# Side-chain replacements in a minibinder against an alpha/beta hydrolase

The starting design is an 82-residue minibinder that lays its first strand along a strand of the target, with its first helix alongside. The target is an alpha/beta hydrolase from Eubacteriales. All structures here are computed, and each effect comes from a model's assessment of the predicted interface, not from measurement.

Target: MKAIIGDLNINYIDEGQGPLLVMLHGWGSNIDLFSQVINFTRKGYHTVAMDMPGFGKSDEPKEPMNVDDYVNFVLDFIKTLYPEEKEIIFLGHSMGGRIIIKLASGIHDGRIESSFTIPKVILTDSAGIIPVKTEAQKKRTRRYKFYKNLITKTGIAKAFPGTLDALQKKFGSADYAAASQVMRQSLVKVVNEDLEPYMPSVTMPVLLIWGDKDTATPLSDGQKMEKLMPEAGLAVIEGAGHYSFIDNTYLFNKILGSFLGIGF

Starting binder: MRVKFYSDEKKKGAEEVLLALLRAARSDRAGRFIIDIYTRIDGKTRFFLWEVRRSPDPDTVEVREIDDDGRPTDRRLNLRLD

A model of the two together, with the target as the first chain:
Amino acid sequence: MKAIIGDLNINYIDEGQGPLLVMLHGWGSNIDLFSQVINFTRKGYHTVAMDMPGFGKSDEPKEPMNVDDYVNFVLDFIKTLYPEEKEIIFLGHSMGGRIIIKLASGIHDGRIESSFTIPKVILTDSAGIIPVKTEAQKKRTRRYKFYKNLITKTGIAKAFPGTLDALQKKFGSADYAAASQVMRQSLVKVVNEDLEPYMPSVTMPVLLIWGDKDTATPLSDGQKMEKLMPEAGLAVIEGAGHYSFIDNTYLFNKILGSFLGIGF
Amino acid sequence: MRVKFYSDEKKKGAEEVLLALLRAARSDRAGRFIIDIYTRIDGKTRFFLWEVRRSPDPDTVEVREIDDDGRPTDRRLNLRLD
């Protein structure tokens, strides 16, 4: 389905009936990865998932977006399509978890005015904690800074246009290297914000679902979120990685369904 | 398949999640859904393995604390699941 939200054409899924459940995907992902979860949750919930600006079949944003900009987008989406909803349950994967942490804490702290409340949250393999760098990662950062300074301060960039862009692609993640300029700027804004200070203000019941093999958002992040969020519990799926809802869909849906009250 | 569940005894919202997971495990006749429970008690408590077993009462689950040697302690809880 397609809808205009602000000036952006947004692709989304709207399936099932009952309480509203909104699903937010991670960076570089789209709503198609939620298909098996949506097939399950539509049995008891009005299930909605959108391709965020810059992803899937949705328009790219015109300006770089930070986490607050994505939060405002989600609020505009709900106001446009579901203005009468008074309670909304959110599920977030990876970057989608960043958005939910800021939204829920913002409502609690009075930074965000909202027409709805959030009775439950699910965070699966969520981002929001700044990684501790290994010695190899620190060395890679020093090498990047060295070559960047060499290129920018010595006239190499003037003599050989594009060398700075090539360096940034080489040292950046696969997501960074593949992204447009607007999305590269957005990625930097999103991943560099530490959301740990907001987590104590996420006060509703939270189901944290994590794979113990997740290397992108390690289990230790989920353990920290469980300690910081006053009503959170952490369920760990052994053998699952960063996409626990794909790696073990049966067990993921059993855990999720138990929290949502969907039949067993 | 195994789920490890982590919480704090003082969190009512986390208790809701735990009770829901225990209901799901009880309904899994194939035994494919096994839950190991680790909860903080008195703030500085170590994580103990709580072994969830079926109670003789069909509406309850008996949860026993397991010590570091893998033996049940005298601490038991009967949790009502409906």

The binder's Lys4 and Tyr6 pair through their backbones with target Val236 and Leu234. Its helix begins at target Glu231 and runs across Phe259, Ser258 and Ile255, while its Lys11 and Arg40 form salt bridges with target Glu226. Each mutant is compared with its parent, the best design up to that point.

## p.Ser7Ala

What does p.Ser7Ala do in the binder's first strand? Predicted binding is improved. Like serine, alanine only grazes target Glu226, so the shifts lie nearby: binder Lys4 now packs against target Val236, Glu16 meets Phe259, and the Asp8 backbone bonds to Glu226, although Phe5 and Lys11 lose some contacts. Shedding the hydroxyl may let the strand settle differently. This mutant becomes the parent.

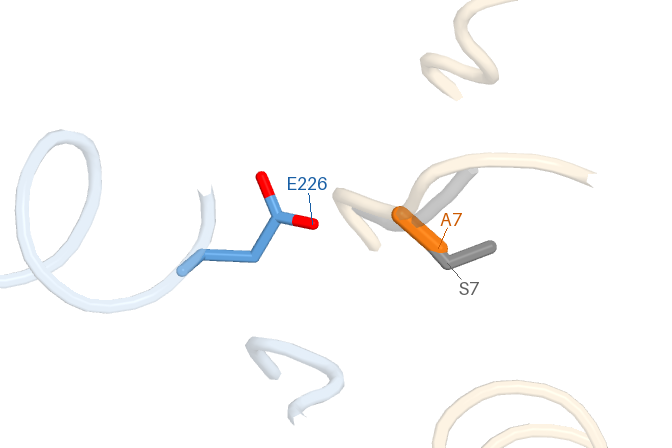
Position 7 in p.Ser7Ala beside target Glu226, with the old side chain gray, the new one orange and the target blue. Here and below, any dashes link polar atoms that lie close in one sampled model; the description keeps to bonds found in a majority of the models.

## p.Tyr6Phe and p.Arg23Asp

How does the binder fare with p.Tyr6Phe in the strand and p.Arg23Asp in the helix? It is predicted to bind far worse. Phe6 keeps tyrosine's backbone pairing and its packing against target Leu234 and Val236. Asp23 even hydrogen-bonds to target Ser258, which arginine only brushed. These contacts do not explain the loss, and neither replacement is kept.

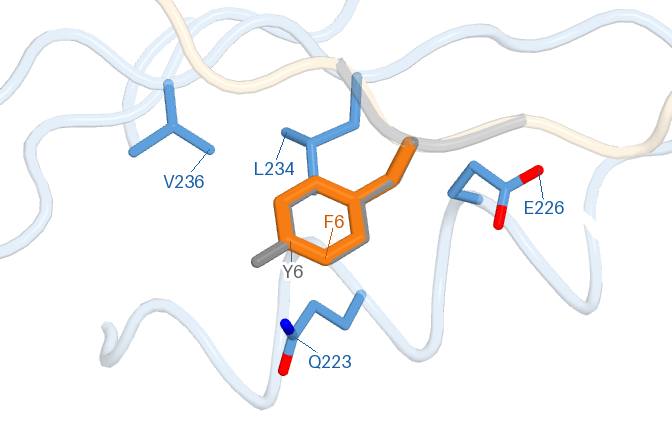
The p.Tyr6Phe site with target Gln223, Glu226, Leu234 and Val236.

## p.Leu21Gln and p.Ser27Ala

What follows from two helix replacements, p.Leu21Gln and p.Ser27Ala? Computed binding goes down sharply, and the model cannot place the binder reliably. In the parent, Leu21 rests on target Ala235 and Ile255, and Ser27 hydrogen-bonds to target Lys254. Glutamine brings a polar amide to a hydrophobic patch, while alanine removes a bonding hydroxyl. Either could be responsible.

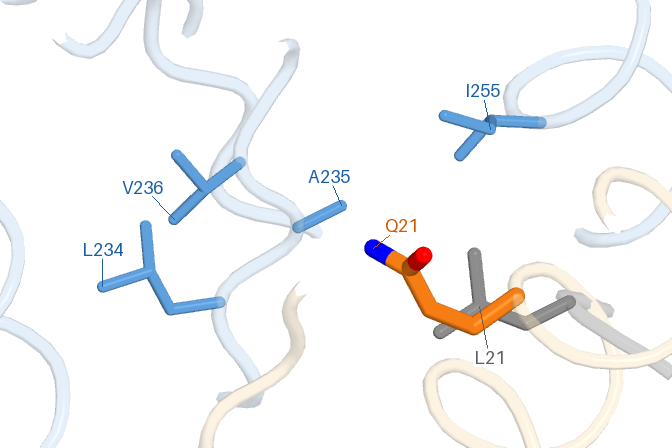
The p.Leu21Gln site with target Leu234, Ala235, Val236 and Ile255.

## p.Ala24Met and p.Arg40Ile

What if p.Ala24Met in the helix accompanies p.Arg40Ile in the second strand? By the model, this mutant is much less likely to bind, and its position is uncertain. Ala24 lies close against target Lys254 and Ser258, where methionine may not fit. Isoleucine also cannot form Arg40's salt bridge with target Glu226. The two effects cannot be separated.

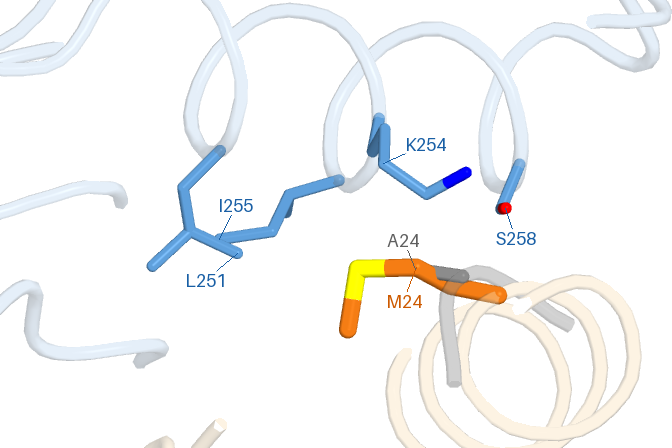
The p.Ala24Met site with target Leu251, Lys254, Ile255 and Ser258.

## p.Ser27Thr

What is the effect of p.Ser27Thr at the end of the helix? The modelled interface deteriorates. Threonine preserves serine's hydrogen bonds to target Lys254 and adds packing against target Phe264, so no lost contact accounts for the result. An extra contact need not be a gain, and the parent keeps Ser27.

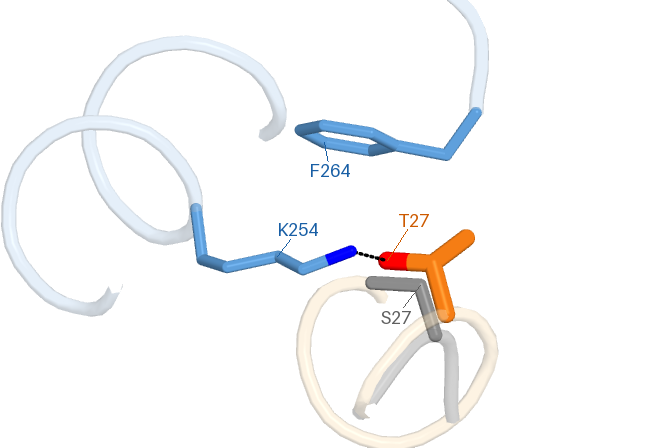
The p.Ser27Thr site with target Lys254 and Phe264.

## p.Glu16Leu and p.Ile66Leu

How does p.Glu16Leu in the helix combine with p.Ile66Leu in the fourth strand? Computed binding goes up. Leu16 gives up glutamate's salt bridge with target Lys120, keeps the contact with Phe259 and adds Pro205. Binder Arg23 and Ala24 also gain packing against target Ser258 and Ile255, while Phe5 loses Gly233.

Position 66 has no lasting target contact before or after. A hydrophobic side chain between a proline and a phenylalanine is therefore the likelier explanation, though it is not tested alone. Both replacements enter the parent.

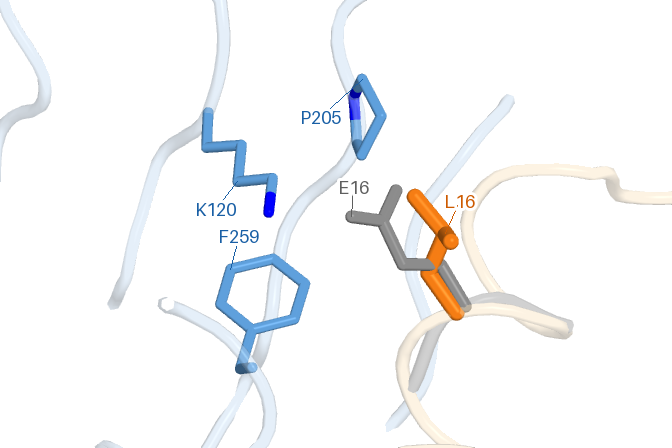
The p.Glu16Leu site with target Lys120, Pro205 and Phe259.

## p.Leu21Ile and p.Arg23Leu

What happens when the helix carries p.Leu21Ile and p.Arg23Leu? Predicted binding is greatly reduced, with no dependable docked arrangement. The parent's Leu21 packs against target Ala235 and Ile255, and its Arg23 against Ser258 and Phe264. Isoleucine is still hydrophobic, but it branches nearer the backbone and may fit differently. Leucine at 23 loses arginine's reach and charge, which could matter just as much.

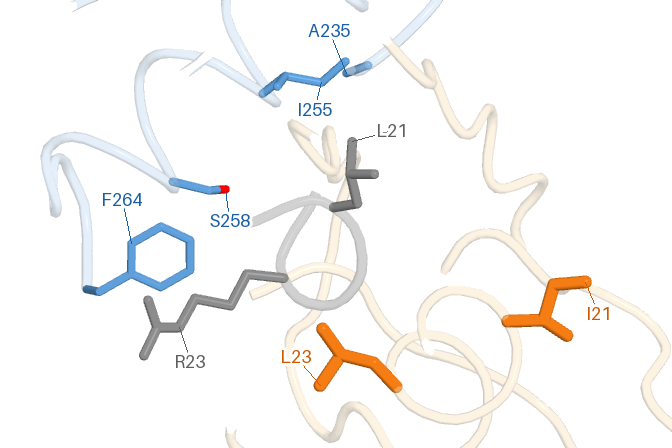
The p.Leu21Ile and p.Arg23Leu mutant laid onto the parent's pose, with target Ala235, Ile255, Ser258 and Phe264.

## p.Arg40His

How does p.Arg40His affect the design? The mutant is predicted to bind worse. Histidine still hydrogen-bonds to target Glu226, but arginine's salt bridge is gone. Histidine is shorter and mostly neutral, which suggests that this acidic spot prefers a long, positively charged partner. Arg40 stays.

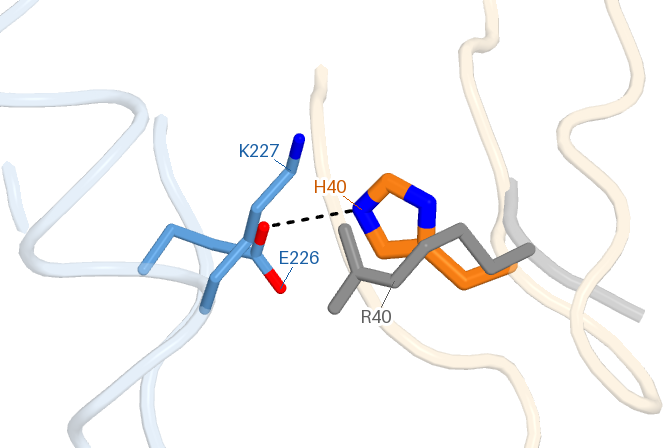
The p.Arg40His site with target Glu226 and Lys227.

## p.Phe5Ile and p.Gly13Leu

What comes of p.Phe5Ile in the strand with p.Gly13Leu near the start of the helix? The modelled interface deteriorates severely, leaving no trustworthy placement. In the parent, Phe5 only skims target Gly233 and Leu234, whereas the Gly13 backbone bonds to target Glu231. Leucine could crowd that close approach, though the loss of the aromatic ring might also disturb the binder's own packing.

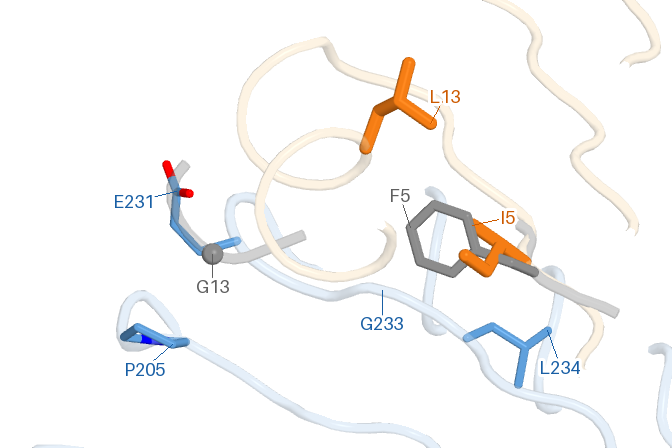
The p.Phe5Ile and p.Gly13Leu mutant laid onto the parent's pose, with target Pro205, Glu231, Gly233 and Leu234.

## p.Lys4Glu and p.Ala24Met

What results from p.Lys4Glu in the strand together with p.Ala24Met? The binder is far less likely to bind, by the model, which finds no convincing orientation. Lys4 pairs with and packs against target Val236, and glutamate would put a negative charge near target Glu238. Ala24 sits against target Lys254 and Ile255. Both mutants containing Met24 fare badly, consistent with crowding, but each carries a second replacement.

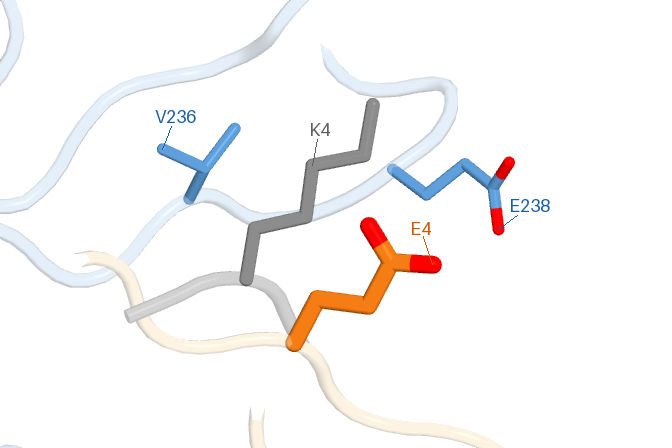
The p.Lys4Glu site laid onto the parent's pose, with target Val236 and Glu238.

## p.Ala7Phe and p.Gly13Ala

Where do p.Ala7Phe and p.Gly13Ala leave the design? Computed binding drops steeply, and the docking becomes unreliable. Ala7 makes only glancing contact with target Glu226, but a phenyl ring needs far more room. At position 13, even a methyl group might disturb the backbone bond to target Glu231. The pair does not show which enlargement matters.

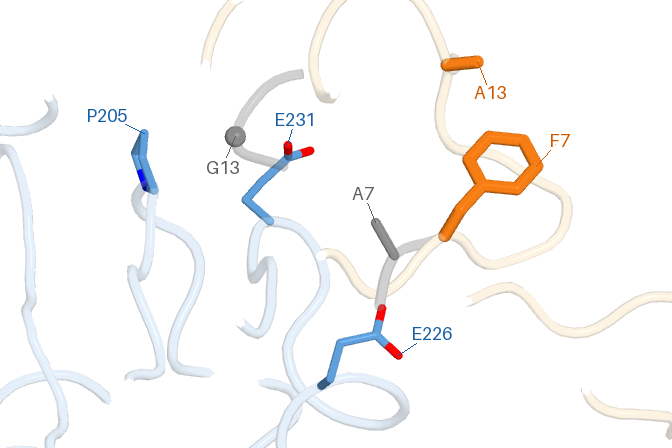
The p.Ala7Phe and p.Gly13Ala mutant laid onto the parent's pose, with target Pro205, Glu226 and Glu231.

## p.Asp8Lys

What does the charge reversal p.Asp8Lys do at the end of the first strand? The modelled interface improves. Aspartate bonded to target Glu226 only through its backbone. Lysine keeps that bond, adds a salt bridge to Glu226, reaches the backbones of Glu226 and Met229, and packs against Pro230.

Binder Lys11 gives up its own bonds to Glu226 and Met229, so this is partly a handover. The gain plausibly comes from a better-placed positive charge and the removal of a negative one beside Glu226. Lys8 is carried forward.

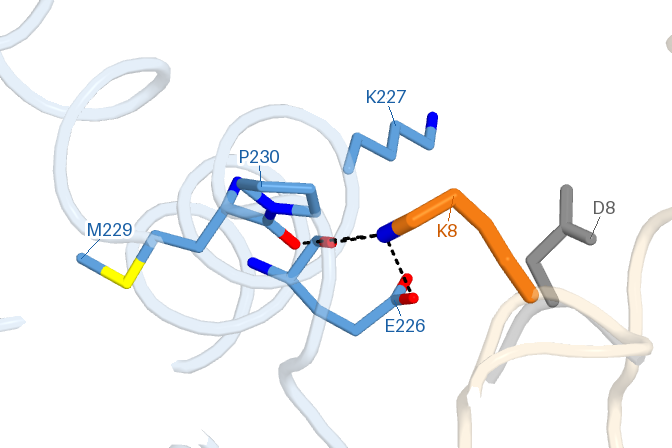
The p.Asp8Lys site with target Glu226, Lys227, Met229 and Pro230.

## p.Met1Gln and p.Ser27Thr

How does p.Met1Gln at the binder's N-terminus fare together with p.Ser27Thr? This mutant is predicted to bind better. Gln1 keeps methionine's packing against target Leu251 but loses Tyr250. Thr27 holds serine's bonds to target Lys254, this time without packing against Phe264.

Threonine alone was unfavorable earlier, which might point to Gln1. However, the parent has changed since then, and the contacts offer no clear explanation. Both replacements are kept.

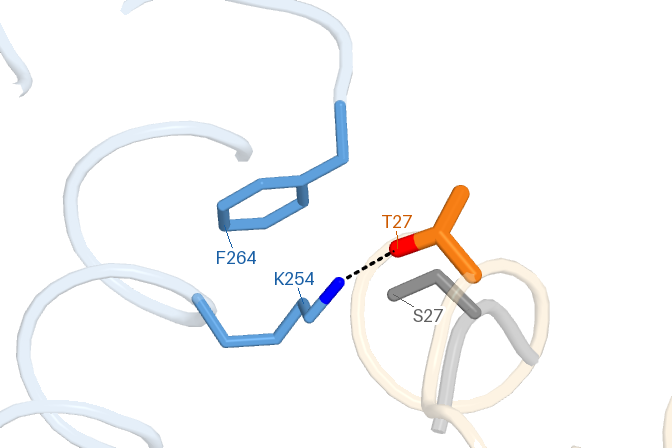
The p.Ser27Thr site in the double mutant, with target Lys254 and Phe264.

## p.Ala7His

What does p.Ala7His do in the first strand? Predicted binding is heavily reduced, and no well-defined complex emerges. The parent's Ala7 lightly touches target Glu226, Ala232 and Gly233. Since histidine is the only replacement, the loss traces to this position. Together with the results for alanine and phenylalanine, it suggests that there is too little room here for a ring.

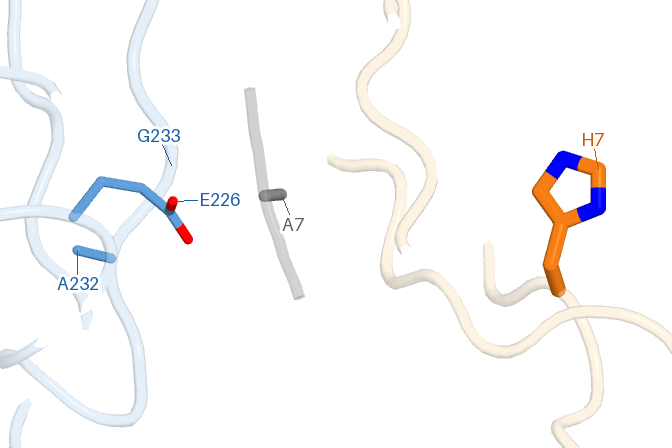
The p.Ala7His mutant laid onto the parent's pose, with target Glu226, Ala232 and Gly233.

## The resulting design and the target's preferences

The best design carries p.Met1Gln, p.Ser7Ala, p.Asp8Lys, p.Glu16Leu, p.Ser27Thr and p.Ile66Leu. It is predicted to bind far better than the start, with a confidently modelled interface.

Final binder: QRVKFYAKEKKKGAELVLLALLRAARTDRAGRFIIDIYTRIDGKTRFFLWEVRRSPDPDTVEVRELDDDGRPTDRRLNLRLD

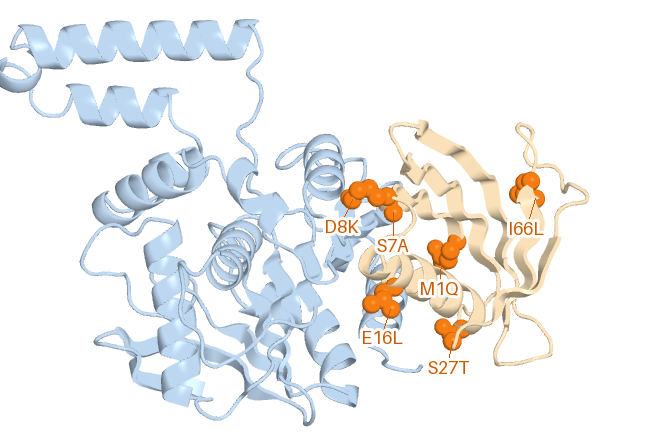
The whole final complex, with the target pale blue, the binder pale orange and the side chains that differ from the start as orange spheres.

The predictions favor a binder that pairs its Lys4 and Tyr6 with target Val236 and Leu234, and presents the backbone of residues 12 to 14 to target Glu231. They favor a small side chain at binder position 7, and long, positive ones at 8 and 40 facing target Glu226. Hydrophobic binder residues line the rest of the modelled interface: Leu16 against target Pro205, Val17 against Leu207 and Phe259, and Val3 and Leu21 against Ala235. Serine and threonine at binder position 27 both bond to target Lys254, with neither consistently preferred.

The predictions argue most directly against a ring at binder position 7, an acid at 8 and the loss of the charge at 40. On weaker evidence from paired replacements, they also discourage enlarging the binder's Gly13 or Ala24, reversing the charge of Lys4, or replacing Phe5, Tyr6, Leu21 or Arg23.